Nanobody substitutions against thiamine diphosphokinase

The target is thiamine diphosphokinase from Alphaproteobacteria: MSSSTETLFRYDTPVILVGASPVPISETLSALPANWPVLAADGGANALLDLDRRPAMVIGDMDSARGLPDDLPRLALDGQDDTDLQKCLARIETPLLVGLGFLDGRFDHALAAMHALMVLDHQQPVMLVGTHDVVLRLCGDVTFDAEAGSRVSIWPLGTQDFGPSEGLRWQLDGLQMAPGALIGTSNEATGGPVSIRAGAGQGYAVILPRVAMPRLLEAVTPSAV

The starting binder is a nanobody, numbered sequentially rather than by an antibody scheme: DVQLVESGGGLVNPGGSLRLSCAASGRTLSNFLTGWFRQAPGKEREFVVAIYRDAILYDAVSLEGRFTISRDNAKNTVYLQINSLRPEDTAVYYCASGRAAGGRITLKAEDYDYWGQGTLVTVSS

Predicted starting complex, target first:
Amino acid sequence: MSSSTETLFRYDTPVILVGASPVPISETLSALPANWPVLAADGGANALLDLDRRPAMVIGDMDSARGLPDDLPRLALDGQDDTDLQKCLARIETPLLVGLGFLDGRFDHALAAMHALMVLDHQQPVMLVGTHDVVLRLCGDVTFDAEAGSRVSIWPLGTQDFGPSEGLRWQLDGLQMAPGALIGTSNEATGGPVSIRAGAGQGYAVILPRVAMPRLLEAVTPSAV
Amino acid sequence: DVQLVESGGGLVNPGGSLRLSCAASGRTLSNFLTGWFRQAPGKEREFVVAIYRDAILYDAVSLEGRFTISRDNAKNTVYLQINSLRPEDTAVYYCASGRAAGGRITLKAEDYDYWGQGTLVTVSS
Repeated sequence: MSSSTETLFRYDTPVILVGASPVPISETLSALPANWPVLAADGGANALLDLDRRPAMVIGDMDSARGLPDDLPRLALDGQDDTDLQKCLARIETPLLVGLGFLDGRFDHALAAMHALMVLDHQQPVMLVGTHDVVLRLCGDVTFDAEAGSRVSIWPLGTQDFGPSEGLRWQLDGLQMAPGALIGTSNEATGGPVSIRAGAGQGYAVILPRVAMPRLLEAVTPSAV
Repeated sequence: DVQLVESGGGLVNPGGSLRLSCAASGRTLSNFLTGWFRQAPGKEREFVVAIYRDAILYDAVSLEGRFTISRDNAKNTVYLQINSLRPEDTAVYYCASGRAAGGRITLKAEDYDYWGQGTLVTVSS
């Protein structure tokens, strides 16, 4: 019988989570609201501290947490089966989670990040921001502005039906996508609003160049209305 | 010295609501872990909910949705809103404060170094 004393952290605002993989942390944080709490996943704490930034909390396996200040709050996560991102996503409730430092460096990090998005059992958006791309996990319709010619990839996180789309070179209407079947890489924005209508399904990710991050934030941040 | 004073307990009907208060002196609660615990007659003290800075901490397997914690920094006071009260919620409710810095954030009573005297909530049948 496993322990049932699993702590959950609920935030009323979006939350930023920083991992250890390469990413321009200072530049990315400066593009995000300063009042959003910044948390660290394991080695992301060291990356932040090297920049004279203190996370509000460090989450992860504390075996490698050498050199952290004594007054830095920590949540130790037991279990060896889940990745750091997956463990953090299971413990944090927020209207939007923005992850940095989970996509770049090694290809297996990107695969593990997509796996963490696939196994989520909630409907809230998760945005992963890397050096080159931004990945936005969604369970429903989305509308965002995009520059004409921008790459817009649609990656199913399970079986996912789509209705009529707008602002994309290739129509999504009538498609059912799934890993190992149909995927929607390298679609293209026509300029202006991109609208994706999701039918029944387990969710999907949109993947765009990093420069699109502000437009995607507008689409999923509660105060964008 | 640190003091925590609970108030707001009393007798309520099933399905009712109650708001408990925990006023603190000697410690600025916005910088510390503050939690609510309860102890029913003949039972062990159990964790209800806690707040630390911008985060609300709860146990995923218990008390789902009926207990809401909040903090008023200007009054240095933490509140527990209890909705849809049931007879099994009858207990003495304790406010507790602890340090999170440098240590684990846990749901365990031993990680809290200051405790209030408790306030009794009785839910009639």

Every structure and binding outcome here comes from computation, and none from measurement.

1. In the starting binder, Ile56 in CDR2 forms a backbone hydrogen bond with target Arg10, and Gly103 in CDR3 grazes target Asp70, Pro73 and Arg74. How does I56D with G103L change affinity?

Result: Predicted affinity falls sharply, and the start remains the working design. The mutant cannot be placed reliably on the target. Added charge at 56 or bulk at 103 may be responsible.

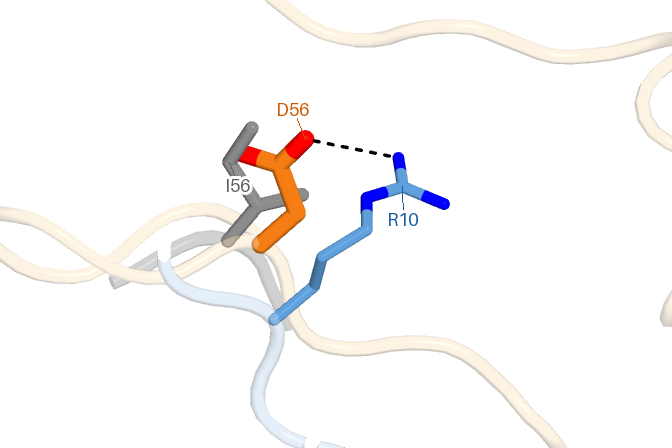
I56D beside target Arg10, with the old side chain gray, the new one orange and the target blue. Here and below, any dashes link polar atoms that lie close in one sampled model; a bond that most other predictions lack is treated as absent in the text.

2. Binder Tyr58 in CDR2 pairs its backbone with target Leu8 and rests against Leu8, Arg10 and Glu93, also hydrogen-bonding to the last. Binder Ala100 in CDR3 touches target Pro73. Does the binder attach better after Y58L and A100L?

Result: Yes, it is predicted to attach far better, and this becomes the working design. Leu58 gives up only Glu93, and Leu100 stays on Pro73. The backbone bond to target Asp70 moves from binder Gly102 to Gly103, while binder Ala60 and Ala101 lose packing contacts. Either leucine may supply a better nonpolar fit.

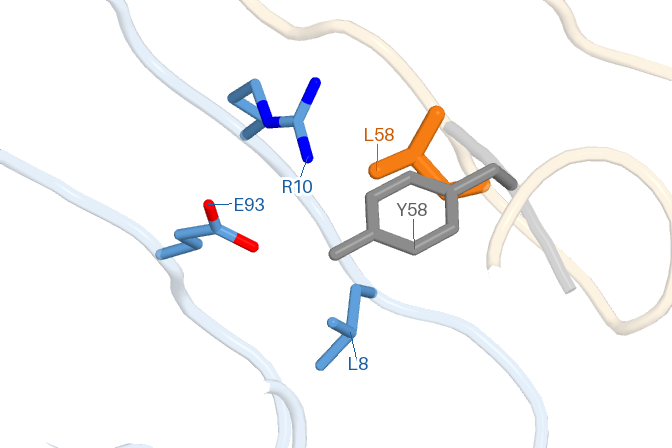
Y58L with target Leu8, Arg10 and Glu93.

3. Binder Leu58 lies against target Leu8 and Arg10, while binder Asp59 only brushes target Glu6 and Thr7. Is complex formation favored or disfavored by L58T with D59R?

Result: Strongly disfavored in the prediction, with no dependable bound arrangement. The shorter, more polar threonine may cover Leu8 poorly, or the charge reversal may disturb this stretch of CDR2.

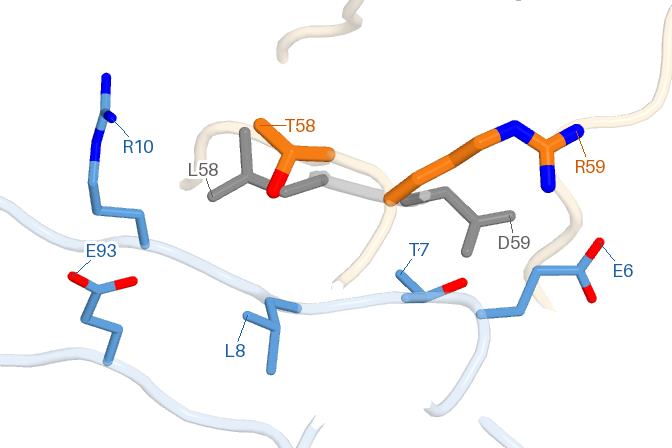
L58T and D59R with target Glu6, Thr7, Leu8, Arg10 and Glu93.

4. Binder Asp54 in CDR2 touches target Tyr11 and Pro37, and binder Gly103 bonds to the backbone of target Asp70 and Arg74. What happens to binding with D54Y and G103S?

Result: Predicted binding deteriorates greatly. Tyr54 keeps both neighbors, but Ser103 loses the hydrogen bonds and merely skims Arg74. The loop may need a backbone shape that glycine adopts most easily, though the tyrosine could also contribute.

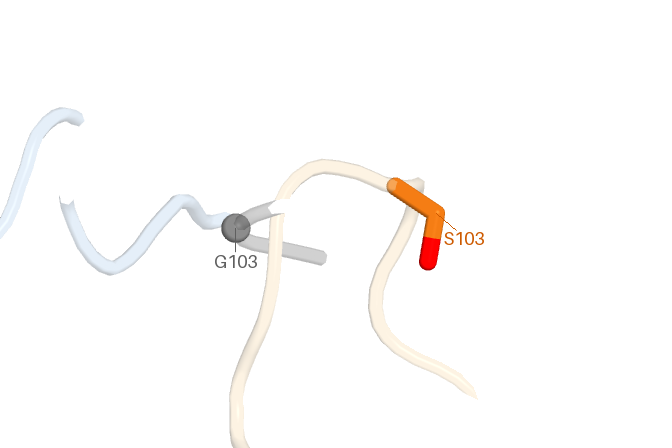
G103S, with the old binder laid onto the new pose and no target residue near enough to draw.

5. Binder Leu58 contacts target Leu8 and Arg10, and binder Leu100 contacts target Pro73. How does L58I with L100I change affinity?

Result: Computed affinity is about unchanged, so the leucines stay. Both isoleucines preserve the contacts, while binder Ala60 gains packing on target Leu8 and binder Ile105 on Pro73. Hydrophobic character and size seem to matter more here than where the side chain branches.

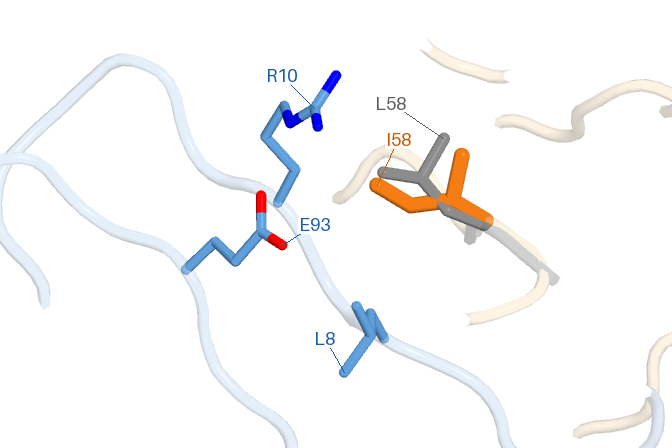
L58I with target Leu8, Arg10 and Glu93.

6. Binder Leu58 sits on target Leu8 and Arg10, and binder Gly103 holds the backbone of target Asp70 and Arg74. Does the binder attach better after L58I and G103R?

Result: No, it is predicted to attach far less well. Arg103 loses both bonds, and Ile58 keeps Leu8 but leaves Arg10. Binder Ile105 leaves target Met57, while binder Ala101 reaches target Asp71. Since mutant 5 tolerates Ile58, suspicion falls on replacing the glycine, although that change is not tested alone.

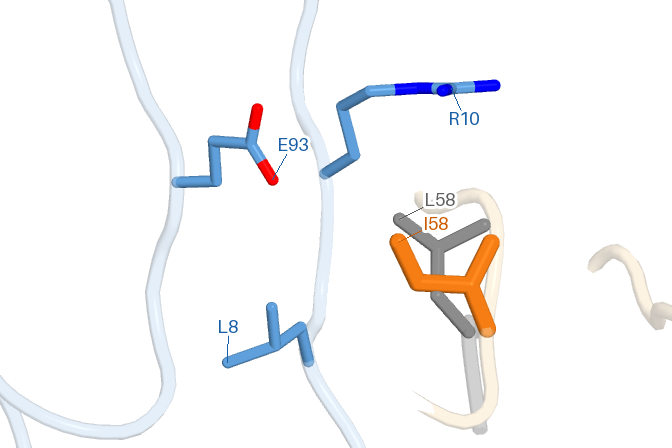
L58I in this mutant, beside target Leu8, Arg10 and Glu93.

7. Binder Tyr52 in CDR2 leans on target Pro73, while Ala101 in CDR3 has no consistent partner. Is complex formation favored or disfavored by Y52M with A101R?

Result: Favored in the prediction, and both substitutions join the working design. Met52 retains Pro73, and Arg101 finds no lasting contact. Binder Gly102 gains a hydrogen bond from its backbone to target Arg74, and binder Ile105 settles against Pro73. Flexible methionine may ease packing around the proline, or arginine may shift CDR3 indirectly.

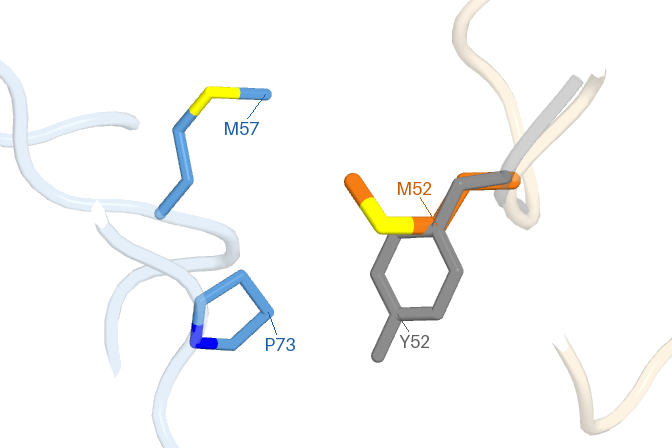
Y52M with target Met57 and Pro73.

8. Binder Asp54 meets target Tyr11 and Pro37, and its neighbor Ala55 also meets Tyr11. What happens to binding with D54N and A55V?

Result: Modelled binding deteriorates. Val55 adds target Phe9, but Asn54 loses Pro37, and the backbone bond between binder Ala60 and target Glu6 disappears. Branched valine might nudge the paired backbones apart, but the contacts do not settle the cause.

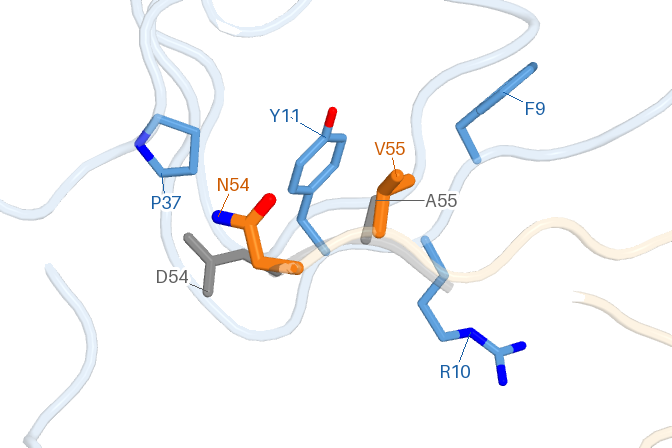
A55V and D54N with target Phe9, Arg10, Tyr11 and Pro37.

9. Through their backbones, binder Ile56 bonds to target Arg10 and binder Gly102 to target Arg74. How does I56M with G102R change affinity?

Result: Predicted affinity drops steeply. Both bonds survive, and Met56 adds packing against Arg10, though binder Ala60 loses its bond to target Glu6. These contacts hardly explain so large a drop. Isoleucine's preference for an extended backbone, or glycine's flexibility, may matter.

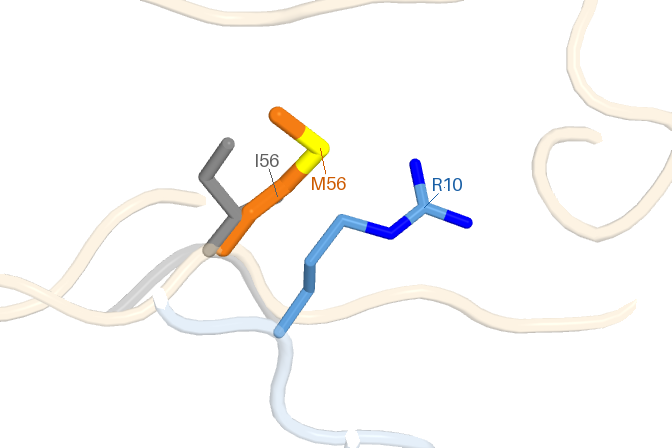
I56M with target Arg10.

10. Binder Asp54 and Ala55 share target Tyr11, with Asp54 also reaching target Pro37. Does the binder attach better after D54S and A55M?

Result: No, it is expected to attach about as before, and the working design stays. Ser54 makes only glancing contact, while Met55 spreads over target Phe9, Tyr11 and Met57. Binder Asp59 gains a hydrogen bond to target Thr7. However, binder Ala60 loses its bond to target Glu6, and binder Ile105 and Leu107 leave target Pro73 and Thr7, respectively. Gains and losses plausibly cancel.

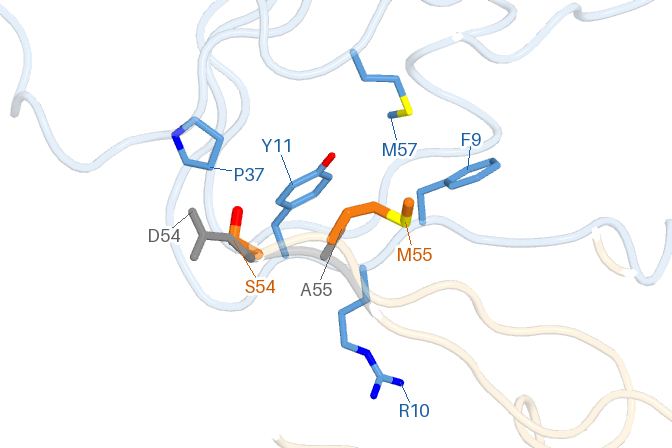
A55M and D54S with target Phe9, Arg10, Tyr11, Pro37 and Met57.

11. Binder Leu57 in CDR2 presses against target Phe9, and binder Leu58 against target Leu8 and Arg10. Is complex formation favored or disfavored by L57F with L58A?

Result: It is predicted to be heavily disfavored. Phe57 keeps Phe9 and adds target Met57, but Ala58 retains only its backbone bond. Binder Ile105 loses Phe9, and binder Ala60 its bond to target Glu6. Alanine is probably too small to cover its site, and the new ring may crowd out Ile105.

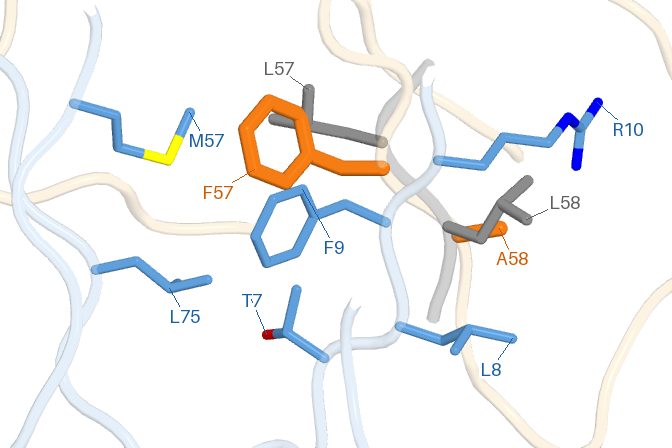
L57F and L58A with target Thr7, Leu8, Phe9, Arg10, Met57 and Leu75.

12. Binder Ala55 touches target Tyr11, and binder Leu57 touches target Phe9. What happens to binding with A55E and L57M?

Result: Computed binding deteriorates severely, and no trustworthy complex emerges. Since mutant 10 accommodates methionine at 55, glutamate's charge beside these aromatic residues is a likelier problem than its size. The substitution at 57 may also hurt.

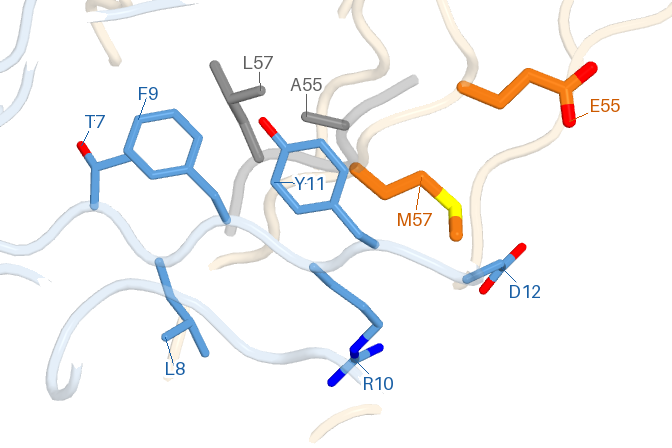
L57M and A55E laid onto the earlier design's pose, with target residues Thr7 through Asp12.

13. Binder Ile56 pairs with the backbone of target Arg10, and binder Gly103 with that of target Asp70 and Arg74. How does I56T with G103P change affinity?

Result: Predicted affinity is much lower, with the binder's placement too uncertain to assign contacts. Proline lacks a backbone amide hydrogen and restricts the loop, so it probably cannot bond as glycine does. Threonine's polarity may add to the cost.

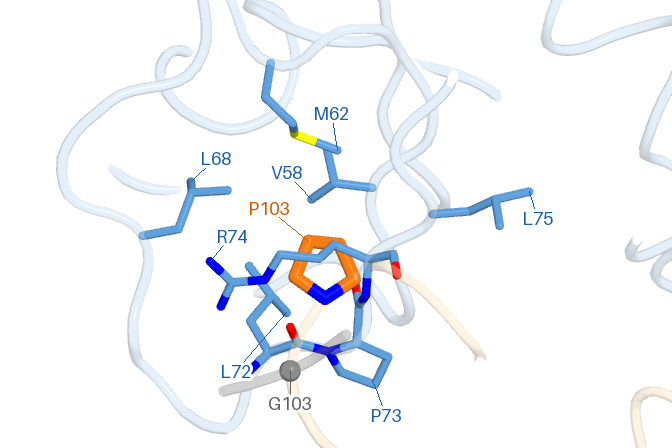
G103P laid onto the earlier design's pose, with target residues including Leu72, Pro73, Arg74 and Leu75.

14. Binder Asp54 rests on target Tyr11 and Pro37, and Leu107 in CDR3 on target Thr7. Does the binder attach better after D54Y and L107T?

Result: No, modelled attachment is far weaker. Tyr54 only grazes target Arg10 and Tyr11, Thr107 scarcely reaches Thr7, and binder Ala60 loses its bond to target Glu6. Tyrosine may be too bulky, consistent with mutant 4, and threonine too short.

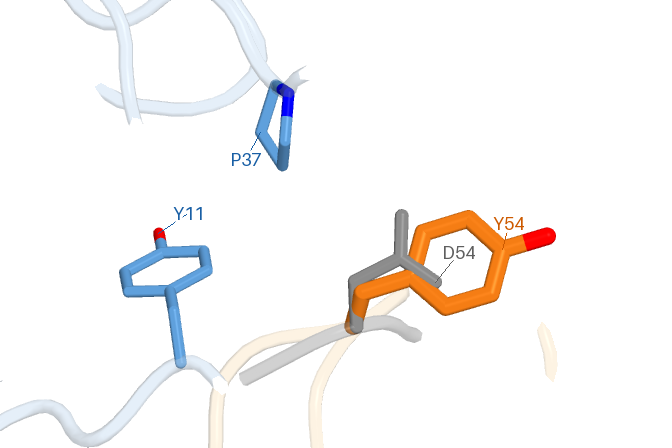
D54Y with target Tyr11 and Pro37.

15. Binder Leu100 lies on target Pro73, while Lys108 in CDR3 just brushes target Ser2. Is complex formation favored or disfavored by L100W with K108H?

Result: Greatly disfavored, as computed. Trp100 still touches Pro73, His108 has no stable partner, and binder Gly102 loses its bond to target Arg74. The large indole may displace the loop, although an effect of histidine cannot be excluded.

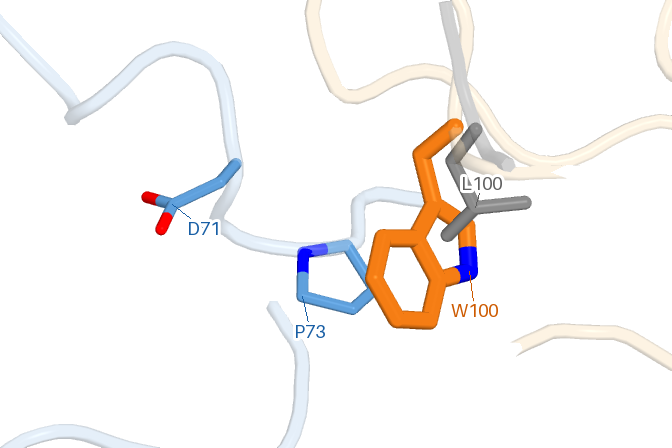
L100W with target Asp71 and Pro73.

The best design overall is mutant 7, which carries Y52M, Y58L, A100L and A101R and is predicted to bind far better than the start, through a confidently modelled interface: DVQLVESGGGLVNPGGSLRLSCAASGRTLSNFLTGWFRQAPGKEREFVVAIMRDAILLDAVSLEGRFTISRDNAKNTVYLQINSLRPEDTAVYYCASGRLRGGRITLKAEDYDYWGQGTLVTVSS

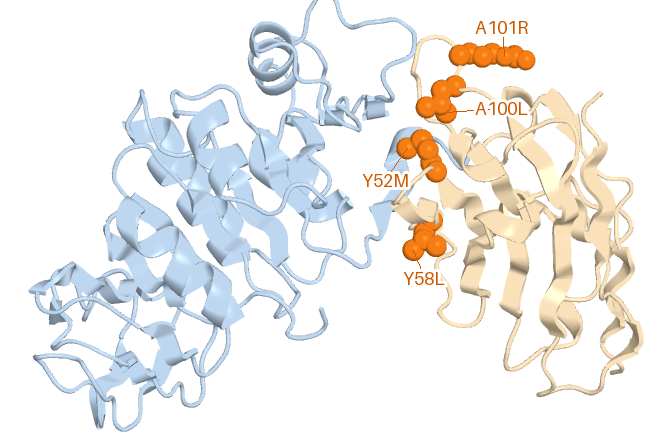
The final complex, with the target pale blue, the binder pale orange and side chains that differ from the start as orange spheres.

The predictions favor a binder that grips two stretches of target backbone. Binder Ile56, Leu58 and framework Ala60 pair with the target strand at Arg10, Leu8 and Glu6, while binder Gly102, Gly103 and Ile105 bond to target Arg74, with Gly103 also holding Asp70.

Around these bonds, they favor medium-sized hydrophobic side chains on the binder: leucine or isoleucine at 58 and 100, Leu57 and Ile105 on target Phe9, Met52 on target Pro73, and Leu107 on target Thr7. They argue against replacing binder Gly103 or Ile56, shortening 58, introducing glutamate at 55, or putting large aromatic rings at 54, 57 or 100. Because every substitution comes in a pair, each single-position preference remains an inference.